Biochemist: How does a binder grip a surface where exposed valines lie among glutamates and arginines, whose charges are already comfortable in water? The site belongs to archease from a Candidatus Bathyarchaeota archaeon, and the binder is a 63-residue helical miniprotein.

Target: MPAVNPAGPPPIITSSQLSIRLPSTPPIIVNPFIYLSPFLFVGVSGMDVQKRFEFLEHMADAYIAAYGRNLAEAFENAAYAMFEVMTDVGRVEPKLEEIIEVEGHDECSLLYNWLESLLVRFETEGILYSRFEVLGIESLDGSLRLRARVAGEHFNPDKHVQKVGVKAVTYHMMEVERKPDGVTLRFLLDL

Starting binder: MSFEEIFERFRIALRRLIRFYRNQLSFNSGDYEERERILEEFIEFLIKLFEKFMERFEKAAKQ

Predicted structure:
């Protein structure tokens, strides 16, 4: 009897549902206008191709889109992306595990606090992280709480790559986009 | 690492530490045990941050 109606719990996505979607996958289209630079975007859409201004090199930012099948996975990948900005995550062994808990008012502030908690630990303990497992995100009377298991190792200058430091996670341009097929987090790091 | 870089990294890290823990305390007003845990964690990380600053300062001073 449990199998009778739970034989139909929606939506355990099976591999057969995935294969049905492949024929409708749009062709791969590389957006020619611009992951890379305001120059490329400005020059194509009928805008004036003559230079009207120059972005100065004193303010460097990393603008990131992190994806997941759900909010938890997107949060995991946001943390992975942030550490990839700072180091080669592939060279970081997950030797030391930690449990992290953070709270936020909403999904954006939860994301902000999640990423900042990792930067706190990087700066105070010298640990680079390479594994991020969000165990849960709970609603608590008008707030959200995230619990996660993370793993990494102490920074070793003979092993790890030092790329750029993150000065701040910012709320500027931060977005949480929910679609039926997944979650996208957009956020900007001040470098 | 130069002395200027050491102080700049310390300044940034300290500001982040204070901002983060002040924020976490704001979710726990009235929960004495959780506030104590948060404050203990803040103090622990503050000490570690100072120790790292001193290590970097001493290393730079030897050069």
């Amino acid at each position: 009897m449990p199998a009778v109606n739970p034989a139909g719990p929606p939506p355990i996505i099976t591999s057969s549902q995935l294969s049905i979607r492949l024929p409708s996958t749009p062709p791969i289209i590389v957006n020619p206008f611009i992951y890379l630079s305001p120059f490329l975007f400005v020059g194509v859409s009928g805008m004036d191709v003559q230079k009207r201004f120059e972005f100065l090199e004193h303010m460097a930012d990393a603008y990131i889109a992190a994806y997941g099948r759900n909010l938890a996975e997107a949060f995991e990948n946001a943390a992975y992306a942030m550490f990839e900005v700072m180091t080669d995550v592939g060279r970081v062994e997950p030797k030391l595990e930690e449990i992290i808990e953070v709270e936020g008012h909403d999904e954006c502030s939860l994301l902000y606090n999640w990423l900042e908690s990792l930067l706190v630990r990087f700066e105070t303990e010298g640990i680079l992280y390479s594994r991020f497992e969000v165990l849960g995100i709970e609603s608590l009377d008008g707030s959200l709480r995230l619990r996660a298991r993370v793993a990494g190792e102490h920074f070793n200058p003979d092993k790890h790559v030092q790329k750029v430091g993150v000065k701040a996670v910012t709320y500027h341009m931060m977005e949480v986009e929910r679609k039926p097929d997944g979650v996208t987090l957009r956020f900007l790091l001040d470098l | 690492m130069s002395f200027e870089e050491i102080f700049e990294r310390f300044r940034i890290a300290l500001r982040r530490l204070i901002r983060f823990y002040r924020n976490q305390l704001s979710f726990n007003s009235g929960d004495y045990e959780e506030r104590e845990r948060i404050l203990e964690e803040f103090i622990e990380f503050l000490i570690k941050l100072f120790e790292k600053f001193m290590e970097r300062f001493e290393k730079a001073a030897k050069q």

Structural biologist: It has to repay the cost of displacing that water. All structures and outcomes here are computed, not measured. Each design is compared with the reference, the best so far.

Biochemist: The starting binder's Glu41 forms a salt bridge with target Arg121. Does it bind more tightly with phenylalanine in place of Glu41?

Structural biologist: No; predicted binding is far weaker, with no reliable placement on the target. Losing the charge pair may be responsible.

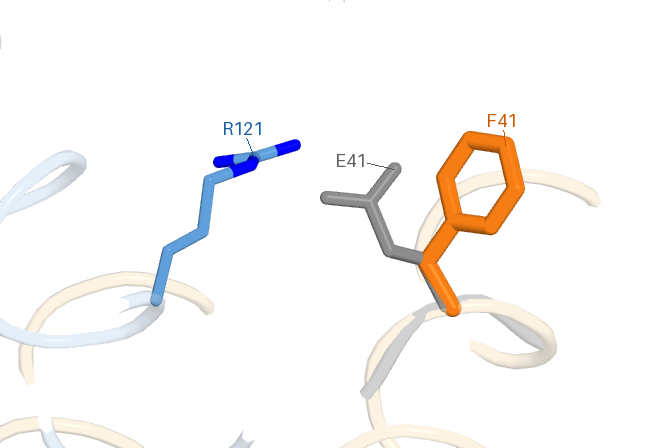
Phenylalanine (orange) in place of Glu41 (gray), overlaid on the reference pose beside target Arg121 (blue). Each close-up shows one of several predicted models, with close polar atoms joined by dashes; the text goes by what most predictions agree on, which may be fewer bonds.

Biochemist: Would histidine in place of Asn23 and asparagine in place of Gln24 hurt? The originals hydrogen-bond to the target's Asn113 and Glu103 backbone, respectively.

Structural biologist: Yes, they're predicted to hurt. The pose is uncertain, but these polar replacements may have the wrong shape or reach.

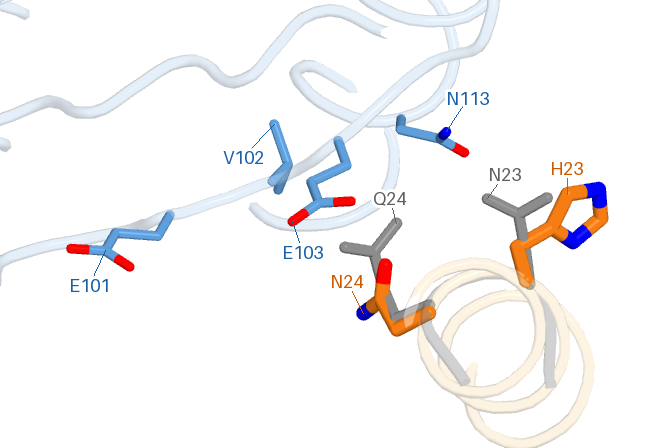
His23 and Asn24 overlaid on the reference pose near target Glu103 and Asn113.

Biochemist: Binder Phe45 rests against target Val120, Arg121, Thr124 and Glu125. Is threonine in place of Phe45, with proline in place of the salt-bridging Glu41, worse?

Structural biologist: Yes, it is modelled as worse, without a dependable pose. Proline could disturb the second helix, and threonine offers less nonpolar surface.

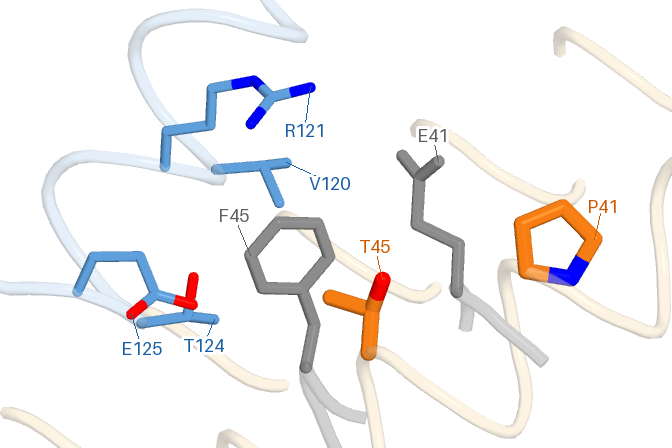
Thr45 and Pro41 with target Val120, Arg121, Thr124 and Glu125.

Biochemist: With only leucine in place of Asn23, the partner of target Asn113, does the binder hold on more tightly?

Structural biologist: Seemingly not; its predicted grip loosens and its position is unclear. Leucine's side chain cannot hydrogen-bond, which probably matters here.

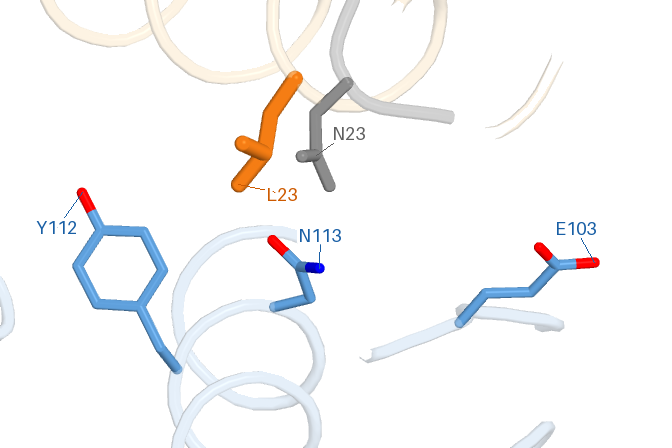
Leu23 with target Glu103, Tyr112 and Asn113.

Biochemist: Would leucine in place of Gln24, which bonds to the target's Glu103 backbone, make the binder better?

Structural biologist: Probably not; it looks far worse in prediction. No convincing complex emerges, perhaps because leucine would cover a backbone polar group without satisfying it.

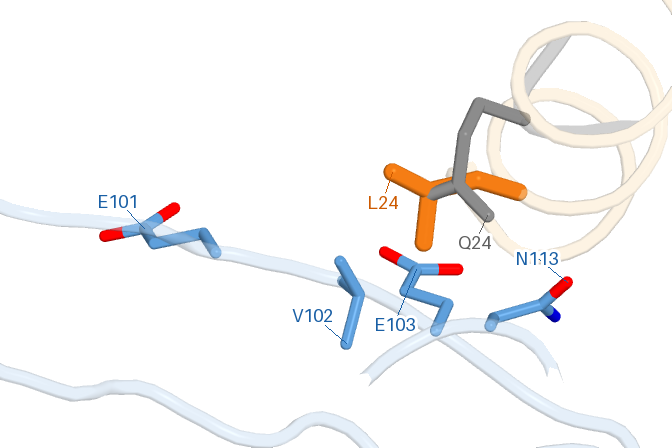
Leu24 overlaid on the reference pose near target Val102 and Glu103.

Biochemist: Binder Leu49 grazes target Glu123 and Thr124. Is histidine in place of Leu49, with asparagine in place of the salt-bridging Glu41, an upgrade or a downgrade?

Structural biologist: A large predicted downgrade, with unresolved contacts. Either the missing charge or the new polarity at position 49 could contribute.

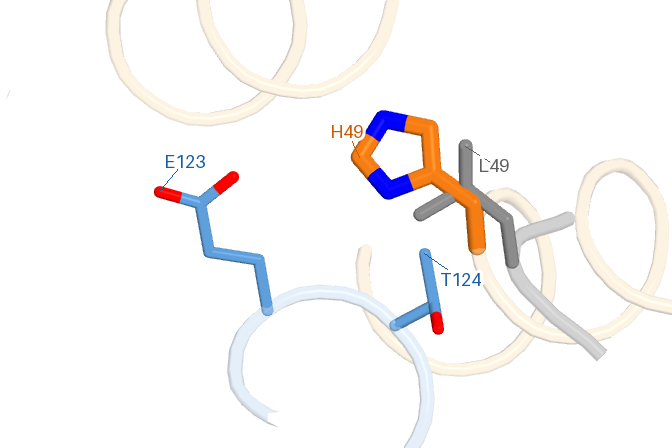
His49 with target Glu123 and Thr124.

Biochemist: Binder loop residue Asn28 brushes target Glu103, while binder Lys52 lies against target Thr124 and Glu125. Do glycine in place of Asn28 and leucine in place of Lys52 tighten binding?

Structural biologist: No; computed binding is far weaker, and the geometry doubtful. Glycine may loosen the loop, while leucine removes a positive charge near target glutamates.

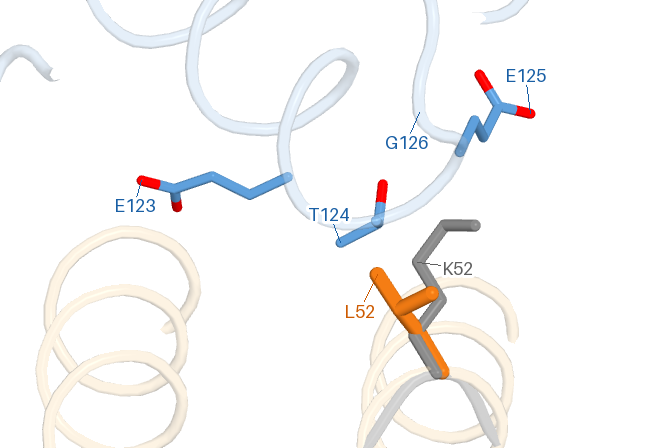
Leu52 overlaid on the reference pose near target Thr124 and Glu125.

Biochemist: Binder Lys48 touches target Thr124 and pairs with target Glu125. Would glutamate in place of Lys48, plus histidine in place of the backbone-bonding Gln24, hurt?

Structural biologist: Yes, they're predicted to hurt badly, leaving no trustworthy pose. Repulsion from Glu125 is plausible, as is a lost hydrogen bond.

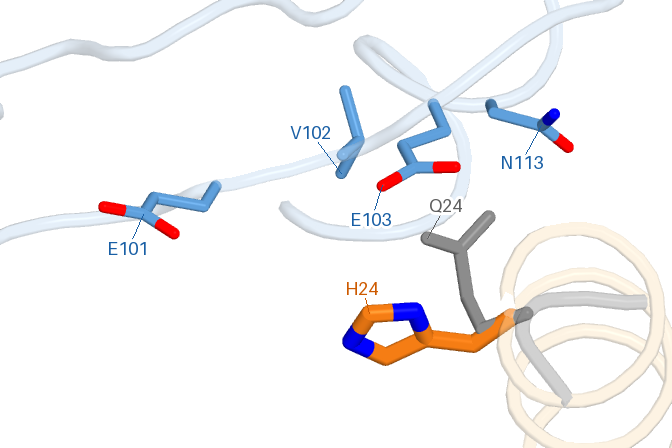
His24 overlaid on the reference pose near target Val102 and Glu103.

Biochemist: Glu44, on the binder's second helix, makes no lasting target contact. Is the design with lysine in place of Glu44 worse?

Structural biologist: No, it is predicted to be far better, and becomes the reference. Lys44 has no steady partner either. Elsewhere, binder Gln24 now touches target Val102, and binder Glu34 approaches the like-charged target Glu101. These contacts don't readily explain the gain; a more positive binder may suit this acidic surface.

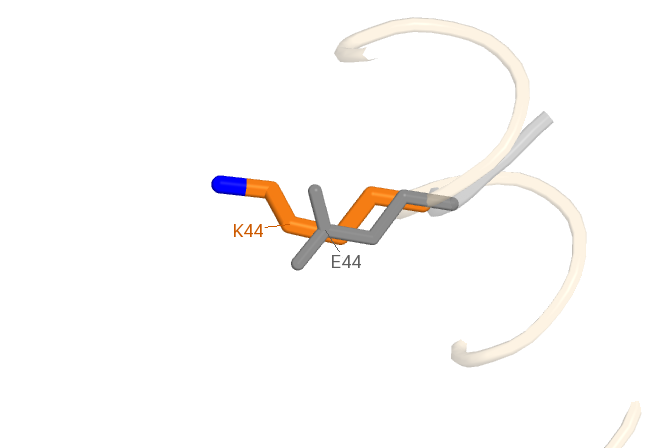
Lysine in place of Glu44, with no target residue close enough to draw.

Biochemist: Binder Phe27 covers target Glu103, Gly104, His105 and Ser143, and binder Phe45 covers the patch around target Val120. Do histidine in place of Phe27 and leucine in place of Phe45 give a tighter hold?

Structural biologist: Seemingly not; the modelled grip loosens greatly. His27 retains only target Gly104, and Leu45 only target Thr124. Binder Gln24 loses its contacts too. Binder Phe20 gains target Glu116, and binder Lys52 bonds to the target's Glu123 backbone, but these apparently cannot offset the lost packing.

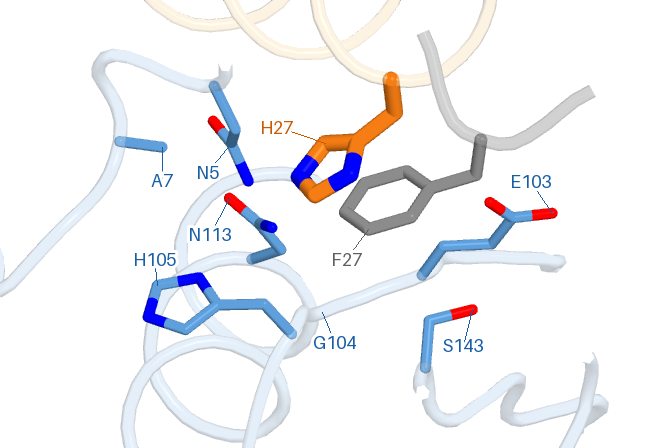
His27 with target Glu103, Gly104, His105 and Ser143.

Biochemist: Would proline in place of Glu34, near target Glu101, and lysine in place of Glu41, paired with target Arg121, make the binder better?

Structural biologist: Probably not; the prediction looks far worse, with no settled arrangement. Proline may disrupt the helix, and lysine may repel Arg121.

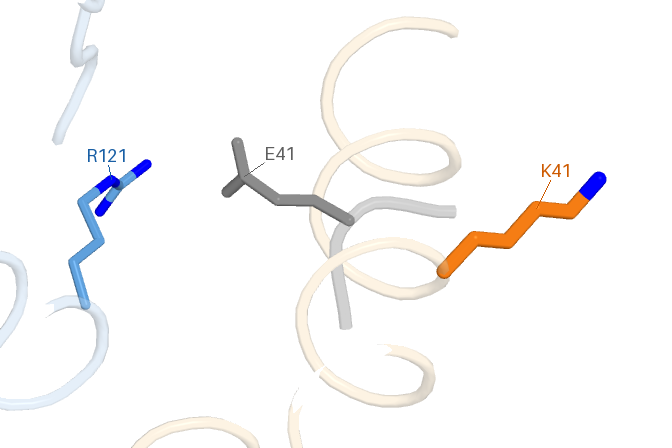
Lys41 overlaid on the reference pose beside target Arg121.

Biochemist: Binder Arg16 lies along target Glu116, Leu119 and Val120, pairing with that glutamate and bonding to the target's Lys167 backbone. Is glutamate in place of Arg16, with glutamine in place of Phe27 over target Gly104, an upgrade or a downgrade?

Structural biologist: A steep computed downgrade, with uncertain docking. Glutamate would presumably repel Glu116, while glutamine gives up the ring's packing surface.

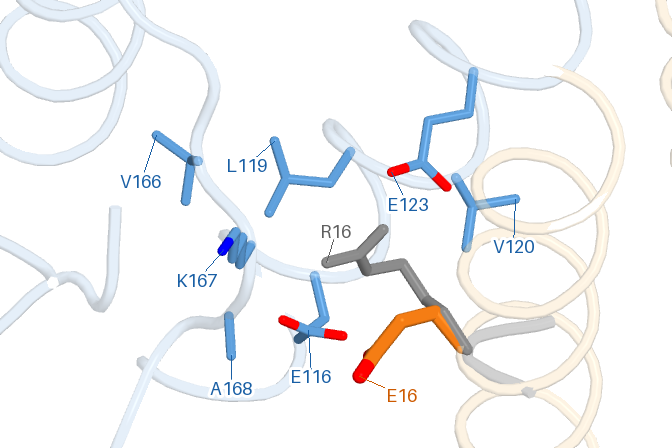
Glu16 overlaid on the reference pose near target Glu116, Leu119, Val120 and Lys167.

Biochemist: Ala13, on the binder's first helix, touches target Glu123. Does valine in place of Ala13 tighten binding?

Structural biologist: No; predicted binding is weaker. Valine keeps that contact, and binder Arg37 gains a salt bridge to target Glu101. However, binder Leu17 leaves target Val120, and binder Arg19 loses its hydrogen bond to target Tyr112. The branched side chain may nudge the helix.

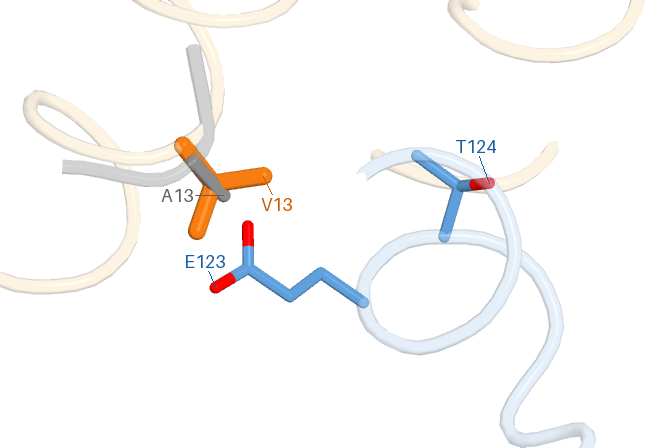
Val13 with target Glu123 and Thr124.

Biochemist: Binder Phe20 sits among target Val102, Asn113, Ser117 and Val120, and binder Lys52 now touches target Glu123. Would methionine in place of Phe20 and glutamate in place of Lys52 hurt?

Structural biologist: Yes, they're expected to hurt severely, and no clear pose remains. Methionine may fill the ring's space poorly, and glutamate would face another acid.

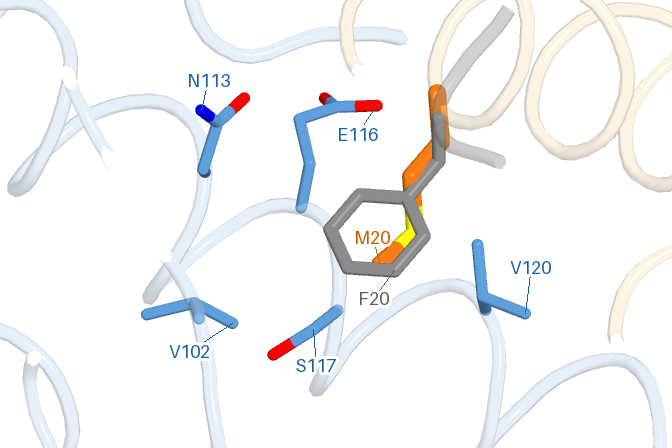
Met20 with target Val102, Asn113, Ser117 and Val120.

Biochemist: Is the binder worse with tyrosine in place of Phe27, over target Gly104, and valine in place of Glu41, opposite target Arg121?

Structural biologist: Yes, far worse in prediction, with no credible placement. Valine cannot make the salt bridge and favors helices less, so tyrosine's hydroxyl need not be responsible.

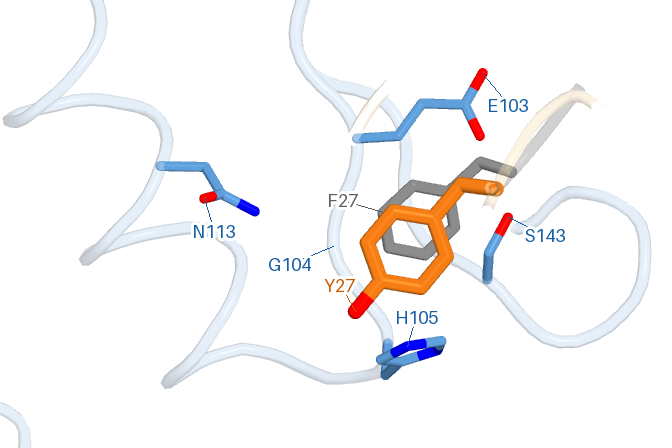
Tyr27 overlaid on the reference pose near target Glu103, Gly104 and His105.

Biochemist: With arginine in place of Glu34, near target Glu101, and arginine in place of Lys52, against target Glu123, does the binder hold on more tightly?

Structural biologist: Seemingly yes; the predicted grip is far tighter, making this the reference. Arg34 forms salt bridges with target Glu101 and Glu103, though it also touches the like-charged target Arg145. Arg52 still touches Glu123 and hydrogen-bonds to the target backbone at Phe122 and Glu123. Turning repulsion into attraction and adding backbone bonds could both help; neither substitution is isolated.

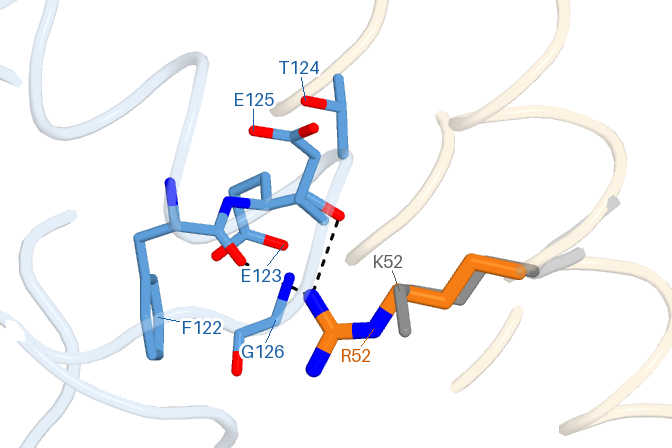
Arg52 with target Phe122, Glu123 and Thr124.

Biochemist: Would isoleucine in place of Phe27, which covers target Glu103 through His105 and Ser143, and leucine in place of Ile38, which has no regular target partner, make the binder better?

Structural biologist: Probably, yes; predicted binding improves, and both substitutions stay. Ile27 keeps those contacts except Ser143, while Leu38 remains unengaged. Binder Arg16 gains a salt bridge to target Glu123, against which binder Arg52 stops packing. Binder Phe20 and Asn28 meet target Glu116 and Glu103, respectively. Either substitution might subtly reseat the helices.

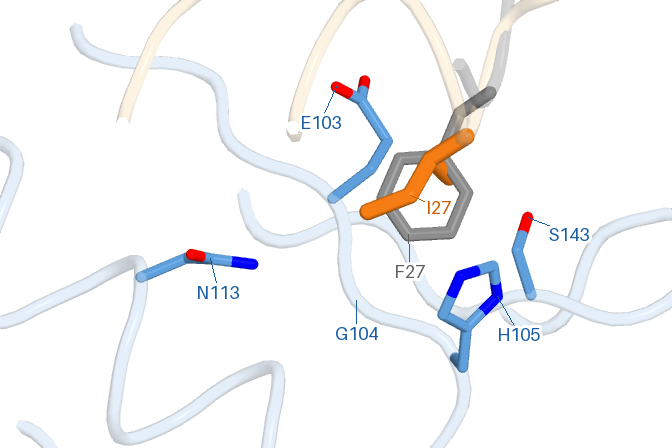
Ile27 with target Glu103, Gly104 and His105.

Biochemist: Which design is best overall?

Structural biologist: That one, predicted to bind far better than the start. It carries Ile27, Arg34, Leu38, Lys44 and Arg52.

Final binder: MSFEEIFERFRIALRRLIRFYRNQLSINSGDYERRERLLEEFIKFLIKLFERFMERFEKAAKQ

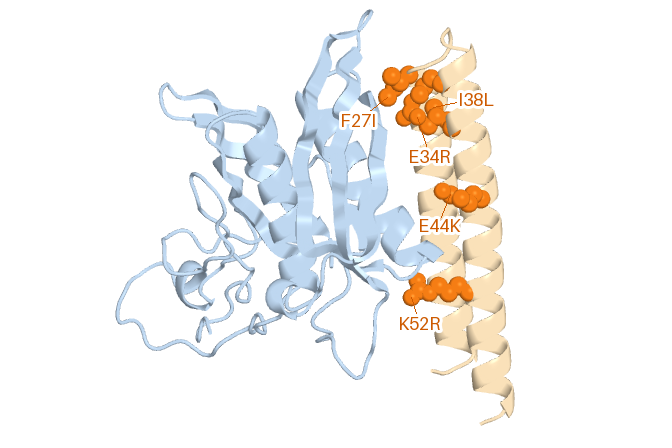
The final complex, with the target pale blue, the binder pale orange and substituted side chains as orange spheres.

Biochemist: What does this target want from a binder?

Structural biologist: The predictions favor nonpolar packing bordered by positive charge. Binder Phe20 and Phe45 cover the area around target Val120, while isoleucine or phenylalanine at binder position 27 covers target Gly104. The binder's Arg16, Arg19, Arg34, Arg37 and Lys48 pair with target glutamates, and its Asn23, Gln24 and Arg52 supply hydrogen bonds. Lysine at 44 helps even without direct contact.

In the binder, they disfavor leucine at 23 or 24 and valine instead of the small Ala13. Paired substitutions also suggest avoiding helical prolines, loss of the rings at 20 and 45, and acids at 16, 48 or 52. Glu41 appears worth keeping: every design replacing it fares worse, although its salt bridge is absent from the final model.